# Nanobody design against a HIT domain-containing protein

This site asks a binder to cover aromatic and aliphatic side chains on a mostly helical surface while also accommodating the flexible, positively charged lysines and arginine among them. The target is a HIT domain-containing protein from unclassified Gammaproteobacteria, and the binder is a 115-residue nanobody. All structures and binding effects here are computed predictions, not measurements.

Target sequence: MVFTLDNSLENTTFKILDLALSEVRLKDNKNYPWVILVPRVENAITEIFQLNENQQNTLTKEIAHISKCMQAYFRSDKLNIGALGNIVSQLHIHVIARFKSDLLWPHSVWQEKLTGEKYKDAEREKLINYLHMAFK

Starting nanobody: QVQLVESGGGLVQAGGSLRLSCAASGFEDGIPDMAWYRQAPGKEREWVAAIFTVIGSTKYADSVKGRFTISRDNAKNTVYLQMNSLKPEDTAVYYCYVLTPSDYWGQGTQVTVSA

In silico complex, binder last:
Amino acid sequence: MVFTLDNSLENTTFKILDLALSEVRLKDNKNYPWVILVPRVENAITEIFQLNENQQNTLTKEIAHISKCMQAYFRSDKLNIGALGNIVSQLHIHVIARFKSDLLWPHSVWQEKLTGEKYKDAEREKLINYLHMAFK
Amino acid sequence: QVQLVESGGGLVQAGGSLRLSCAASGFEDGIPDMAWYRQAPGKEREWVAAIFTVIGSTKYADSVKGRFTISRDNAKNTVYLQMNSLKPEDTAVYYCYVLTPSDYWGQGTQVTVSA
């Protein structure tokens, strides 16, 4: 099995950790706290239904676990979870913390143009360390 | 305003026990996930233990596993650190800390373990 992270995902996110199936990465927009799960599977797999049953079950548990961590850390009003793949076809799952006070509420973050602030290094490290503790 | 107040520190002989408390206030929807850190003289602050209520787990630094237990009383908004089999190297100021984007530290409580 050969897994190579898409360059666009690698260049636009920071690695957080590896789970049983997925590599978890942070999108650098602190206005919409946002991680992606990238299943470490063959790059030909682009859809959830192409995963075997054990992989689908594992992915669902990983999404649920990261979602609990994100909600606990950010104390968000909602999580938005999705898999699009219209630009980067490599299978990846978005988990986004949403607040009733964020500028796009109640609309999705998938807008033609999305702006936001980058994390300062200390802010990013603090979030990454929280997720390391919560999972390990 | 958010306040974290540690208590329960003191002087104890090696092999003894102490229980630290961290009373938290100022959070609207209950207290967040919590951690204990410690700082010995001349050393950097180090993580000791954490409690993740929503996930339902506790985690410990290797140096304290099997000896320390973190717990939580939601009715009292208080987190505890039960420290057993204390060693001189456990001597430090112990701080409670909330695991959120904001930095909230308690004032610290001194634990001194004599040989």

Numbering runs sequentially along each chain, without an antibody scheme. Target residues are labelled as such, and all others belong to the binder. Each mutant is made from and compared with the working design, the best one so far.

In the starting model, W47, F52 and L99 gather around target M133, with F52 and L99 also against target Y130. I55 meets target H65 and C69, and P101 rests on target Y73 and F74. The CDR1 backbone hydrogen-bonds to target R75, while the CDR3 backbone and D103 hold target K126.

1. Following P32->D and P101->Q, the target is predicted to be bound worse than by the working design. D32 in CDR1 turns a marginal contact with target R75 into a salt bridge. Q101 in CDR3 stays against target Y73 but loses target F74 and the backbone hydrogen bond to target K126, and some CDR2 packing also goes. These losses may outweigh the new charge pair.

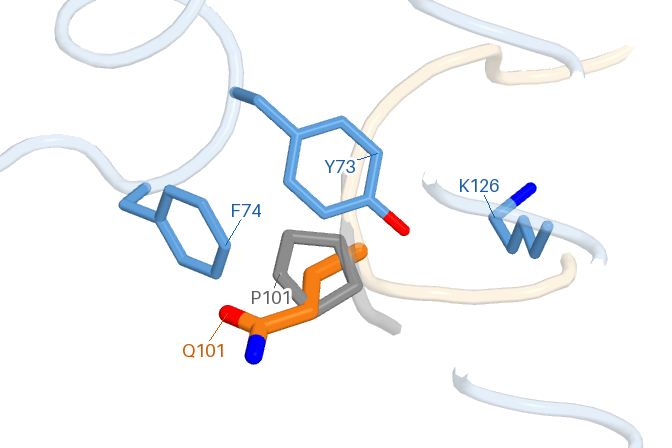
P101->Q near target Y73, F74 and K126, with the old side chain gray, the new one orange and target residues blue. Dashes in these pictures mark polar contacts in a single prediction; the text follows the consensus of the predictions, so the two can differ.

2. Swapping in D33->E, F52->G and Y97->F is expected to leave a far weaker binder. The mutant cannot be placed reliably on the target. Previously D33 hydrogen-bonded to target Y130, Y97 grazed target K126, and F52 in CDR2 covered target Y130, M133 and A134. Removing that ring is a plausible cause, though it is not tested alone.

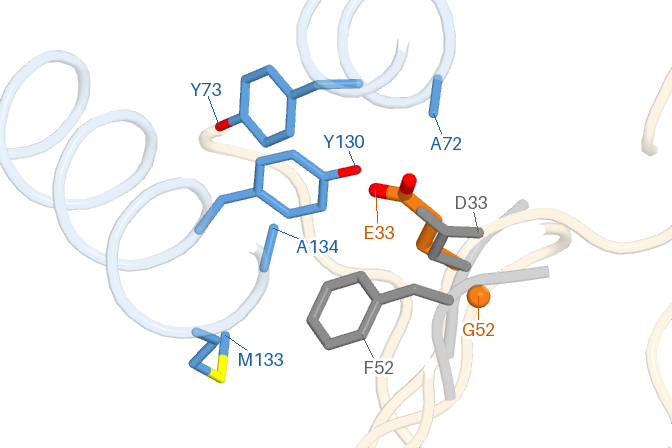
D33->E and F52->G laid onto the earlier pose, near target Y130, M133 and A134.

3. I55->L with T100->S yields a binder that, in the model, grips the target more firmly. L55 in CDR2 keeps target H65 and C69 and also reaches target K68 and A134. S100 in CDR3 adds a backbone hydrogen bond to target Y73, although S102 loses its own to target K126. Both replacements remove a branch next to the backbone, which may help the loops settle. Both are carried forward.

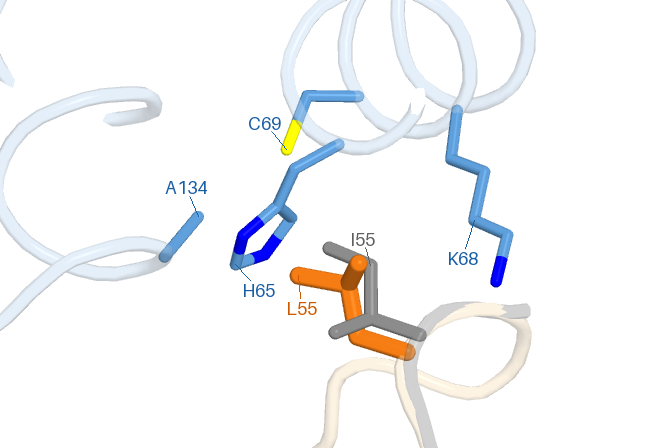
I55->L among target H65, K68, C69 and A134.

4. Consider V54->I with Y97->W, which tends to worsen predicted binding. Position 54 in CDR2 shifts from target K68 to target A72, and W97 lies against target K126, which the tyrosine only brushed. D29, V98 and S102 gain backbone hydrogen bonds while P101 loses its own. The contacts do not explain the decline.

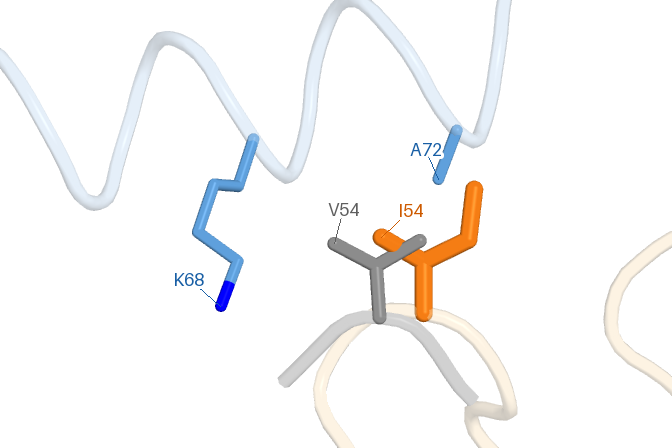
V54->I beside target K68 and A72.

5. Following F52->Y, L99->I and S100->V, the target is expected to be bound far worse, and no dependable arrangement emerges. F52 and L99 had shared target Y130 and M133, while S100 made backbone hydrogen bonds to target Y73 and K126. An added hydroxyl may fit this patch poorly, or adjacent beta-branched residues may distort CDR3.

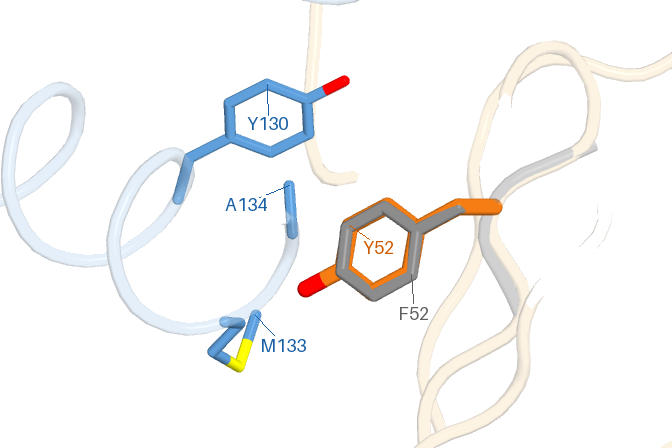
F52->Y superimposed on the earlier pose, with target Y130, M133 and A134.

6. Swapping in F52->N, L99->D and S102->D leaves a much weaker binder by prediction. Its placement is uncertain. S102 had scarcely met target K126, but F52 and L99 had covered target Y130 and M133. Burying an amide and a carboxylate there would probably cost hydration with little in return.

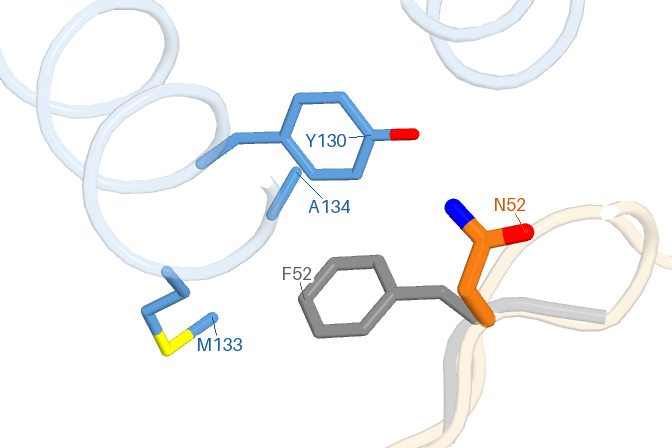
F52->N laid onto the earlier pose, facing target Y130, M133 and A134.

7. Combining F27->W, D33->N and S100->G yields a binder modelled to grip far less firmly. In CDR1, W27 rests on target R75, which F27 only skimmed, and N33 keeps the hydrogen bond to target Y130 but loses the packing. G100 retains the backbone hydrogen bonds. Such modest changes do not account for so large a drop, though glycine may loosen CDR3.

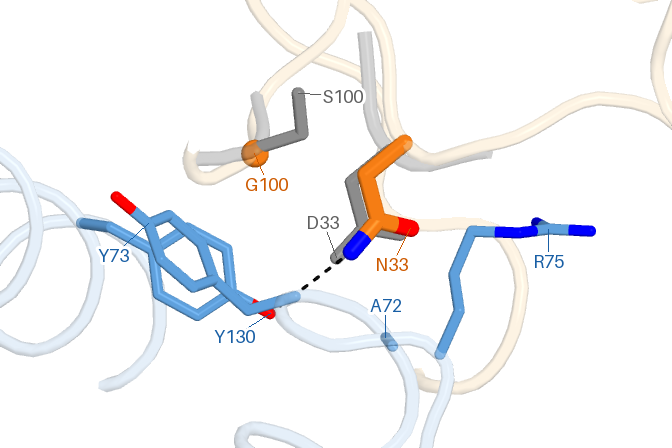
S100->G and D33->N with target A72, Y73, R75 and Y130.

8. Consider D29->S, L99->F and D103->N, which together improve computed binding. F99 keeps target Y130 and M133 and extends to target Y73, suggesting that a ring spans this aromatic patch better than leucine. N103 trades a salt bridge with target K126 for a hydrogen bond, and S29 grazes target R75 where D29 had no stable partner. L55 exchanges target K68 for target F135. All three replacements enter the working design, with their separate shares unknown.

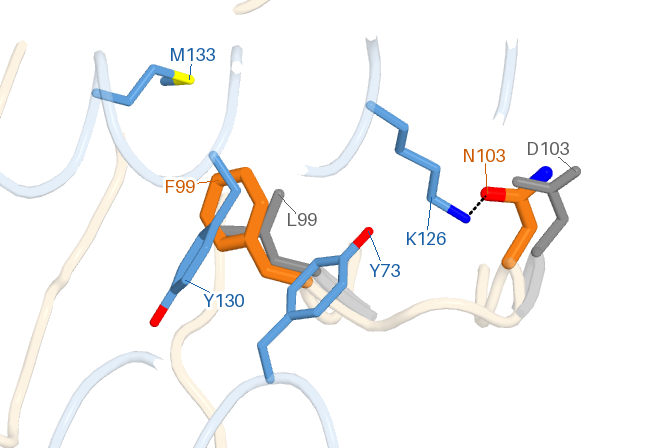
L99->F and D103->N near target Y73, K126, Y130 and M133.

9. Following D33->Q, L55->Y and F99->L, predicted binding is far worse than for the working design. No trustworthy complex is obtained. Leucine at 99 was compatible with earlier complexes, so suspicion falls more on glutamine disturbing the contact with target Y130, or on tyrosine crowding the space by target H65, C69, A134 and F135.

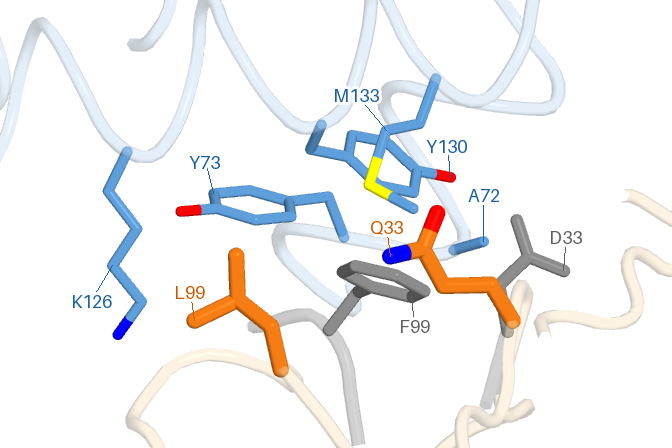
F99->L and D33->Q overlaid on the earlier pose, near target Y73, Y130 and M133.

10. Swapping in G26->N and L55->F is predicted to leave a weaker binder. N26 in CDR1 loses a faint contact with target R75. F55 retains target H65 but gives up target C69, A134 and F135, so a rigid ring seems unable to settle where leucine does.

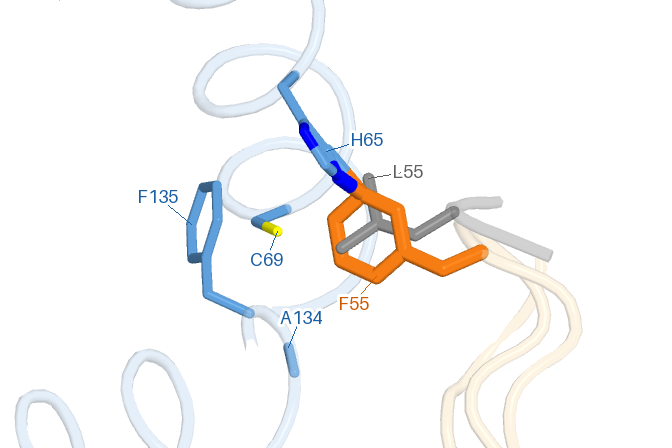
L55->F with target H65, C69, A134 and F135.

11. A50->P with S100->D yields a binder expected to hold the target far less firmly. Its position on the target is unresolved. A50 had only a glancing contact with target M133, but proline could disrupt the strand leading into CDR2. Aspartate could also upset the stretch of CDR3 that bonds to target Y73 and K126.

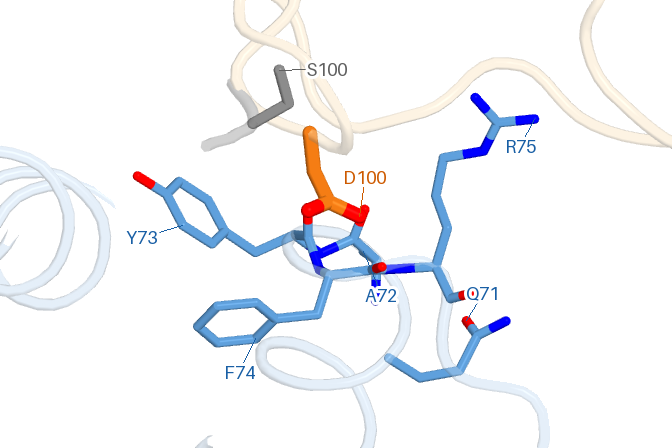
S100->D placed on the earlier pose, beside target A72, Y73, F74 and R75.

12. Consider F99->G with P101->A, which greatly worsens modelled binding. The nanobody adopts a different pose, with G99 just reaching target A20 and A101 against target K61. Stripping these CDR3 rings probably removes the surface that located the loop on target Y73, F74, Y130 and M133.

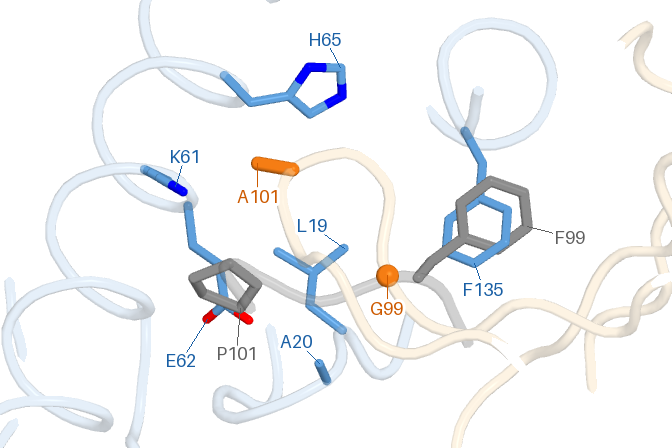
F99->G and P101->A with the old binder laid onto the new pose, near target A20, K61 and H65.

13. Following V54->S and S100->T, the target is predicted to be bound about as well as by the working design. S54 still touches target K68, and T100 preserves the backbone hydrogen bonds to target Y73 and K126. G30 gains a backbone hydrogen bond to target R75, and K59 bonds to the backbone of target A134, without evident net benefit. The working design is unchanged.

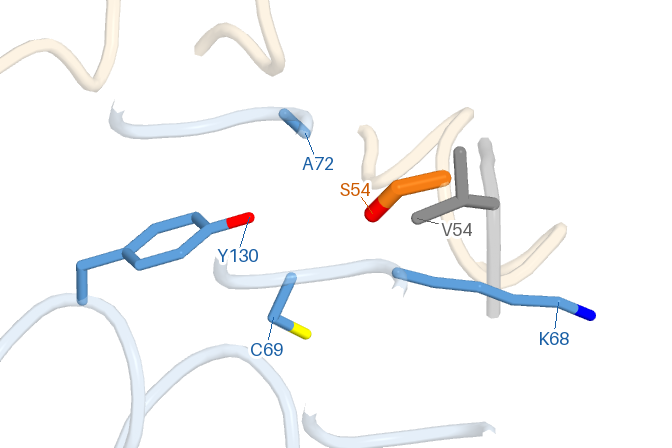
V54->S near target K68, C69, A72 and Y130.

14. Swapping in L55->I, F99->L and N103->E is computed to leave a weaker binder. I55 loses target F135, L99 loses target Y73, and F27 comes away from target R75. E103 restores a salt bridge to target K126 and S29 hydrogen-bonds to target R75, but these polar gains apparently do not repay the lost packing.

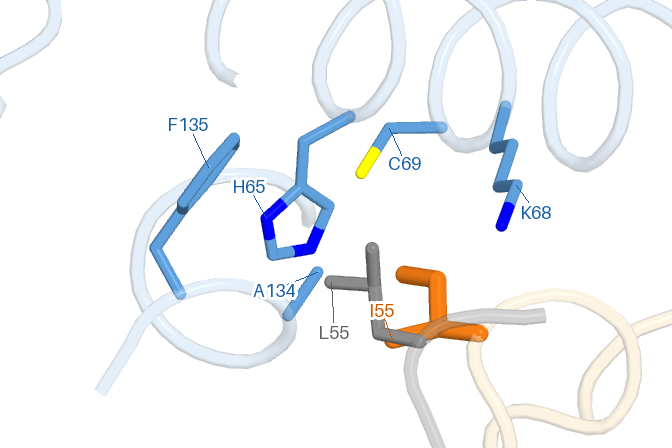
L55->I among target H65, K68, C69, A134 and F135.

15. V54->S with S102->N yields a binder predicted to grip more firmly. S54 keeps the contact with target K68, and K59 again bonds to the backbone of target A134. N102 forms a backbone hydrogen bond to target K126, which S102 hardly reached. Comparison with mutant 13 suggests that N102 helps, although T100 there could have masked a benefit from S54. Both replacements are kept.

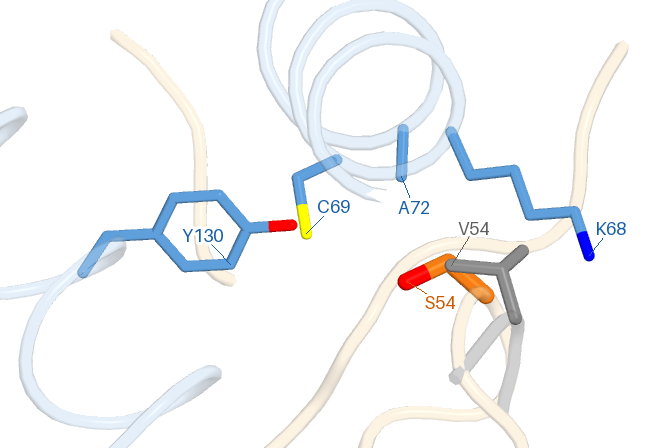
V54->S beside target K68, C69, A72 and Y130.

16. Consider F99->L with N102->D, which tends to lower predicted affinity. L99 no longer reaches target Y73, and S100 loses its backbone hydrogen bond to that residue. D102 keeps the backbone bond to target K126, Y97 gains a hydrogen bond there, and L55 regains target K68. The weakened contact with target Y73 is a likely cause, though the added charge may contribute.

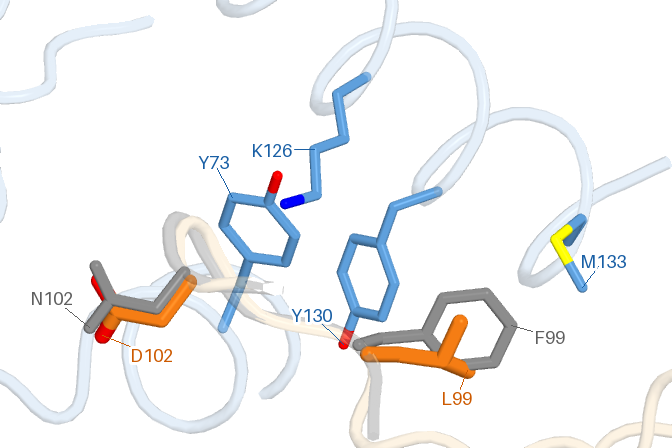
F99->L and N102->D with target Y73, K126, Y130 and M133.

17. Following S29->D and L55->F, the target is expected to be bound less well. D29 replaces a backbone hydrogen bond to target R75 with a salt bridge. F55 keeps target H65 and C69 but loses target A134 and F135. K59 now leans on target K136 and drops its bonds to the backbone of target M133 and A134. As in mutant 10, phenylalanine appears to fit position 55 poorly.

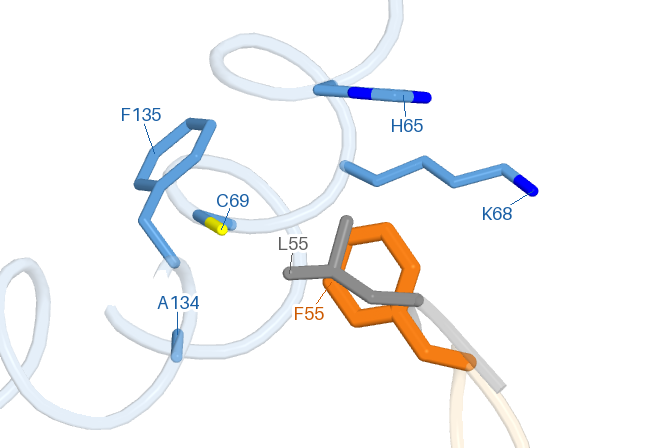
L55->F near target H65, K68, C69, A134 and F135.

The best design overall is mutant 15, which carries D29->S, V54->S, I55->L, L99->F, T100->S, S102->N and D103->N. It is predicted to bind far better than the starting nanobody, and its interface is modelled with confidence.

Final nanobody: QVQLVESGGGLVQAGGSLRLSCAASGFESGIPDMAWYRQAPGKEREWVAAIFTSLGSTKYADSVKGRFTISRDNAKNTVYLQMNSLKPEDTAVYYCYVFSPNNYWGQGTQVTVSA

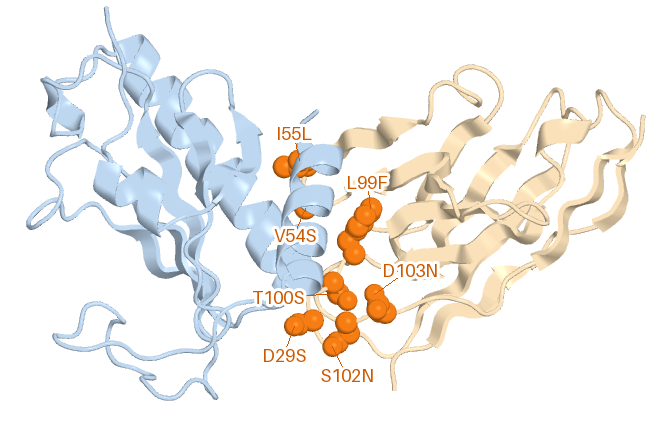
The whole final complex, with the target pale blue, the binder pale orange and side chains that differ from the start as orange spheres.

The predictions favor a closely fitted nonpolar core, although replacements always came in groups and single-position preferences remain inferences. Phenylalanines at 52 and 99 cover target Y130 and M133, supported by W47, with F99 extending to target Y73. Proline at 101 suits target Y73 and F74. Leucine at 55 links target H65 and C69 with target A134 and F135 more fully than isoleucine or phenylalanine does.

Around that core, the models favor D33 against target Y130, K59 along the backbone of the target's C terminus, and serine at 54 beside target K68. Neutral polar residues serve elsewhere: serine at 29 by target R75, and serine or perhaps threonine at 100 with asparagines at 102 and 103 by target K126, largely through backbone hydrogen bonds. The predictions argue against small or polar replacements at 52, 99 and 101, aromatic rings at 55, and salt bridges to target R75 or K126 gained at the expense of packing.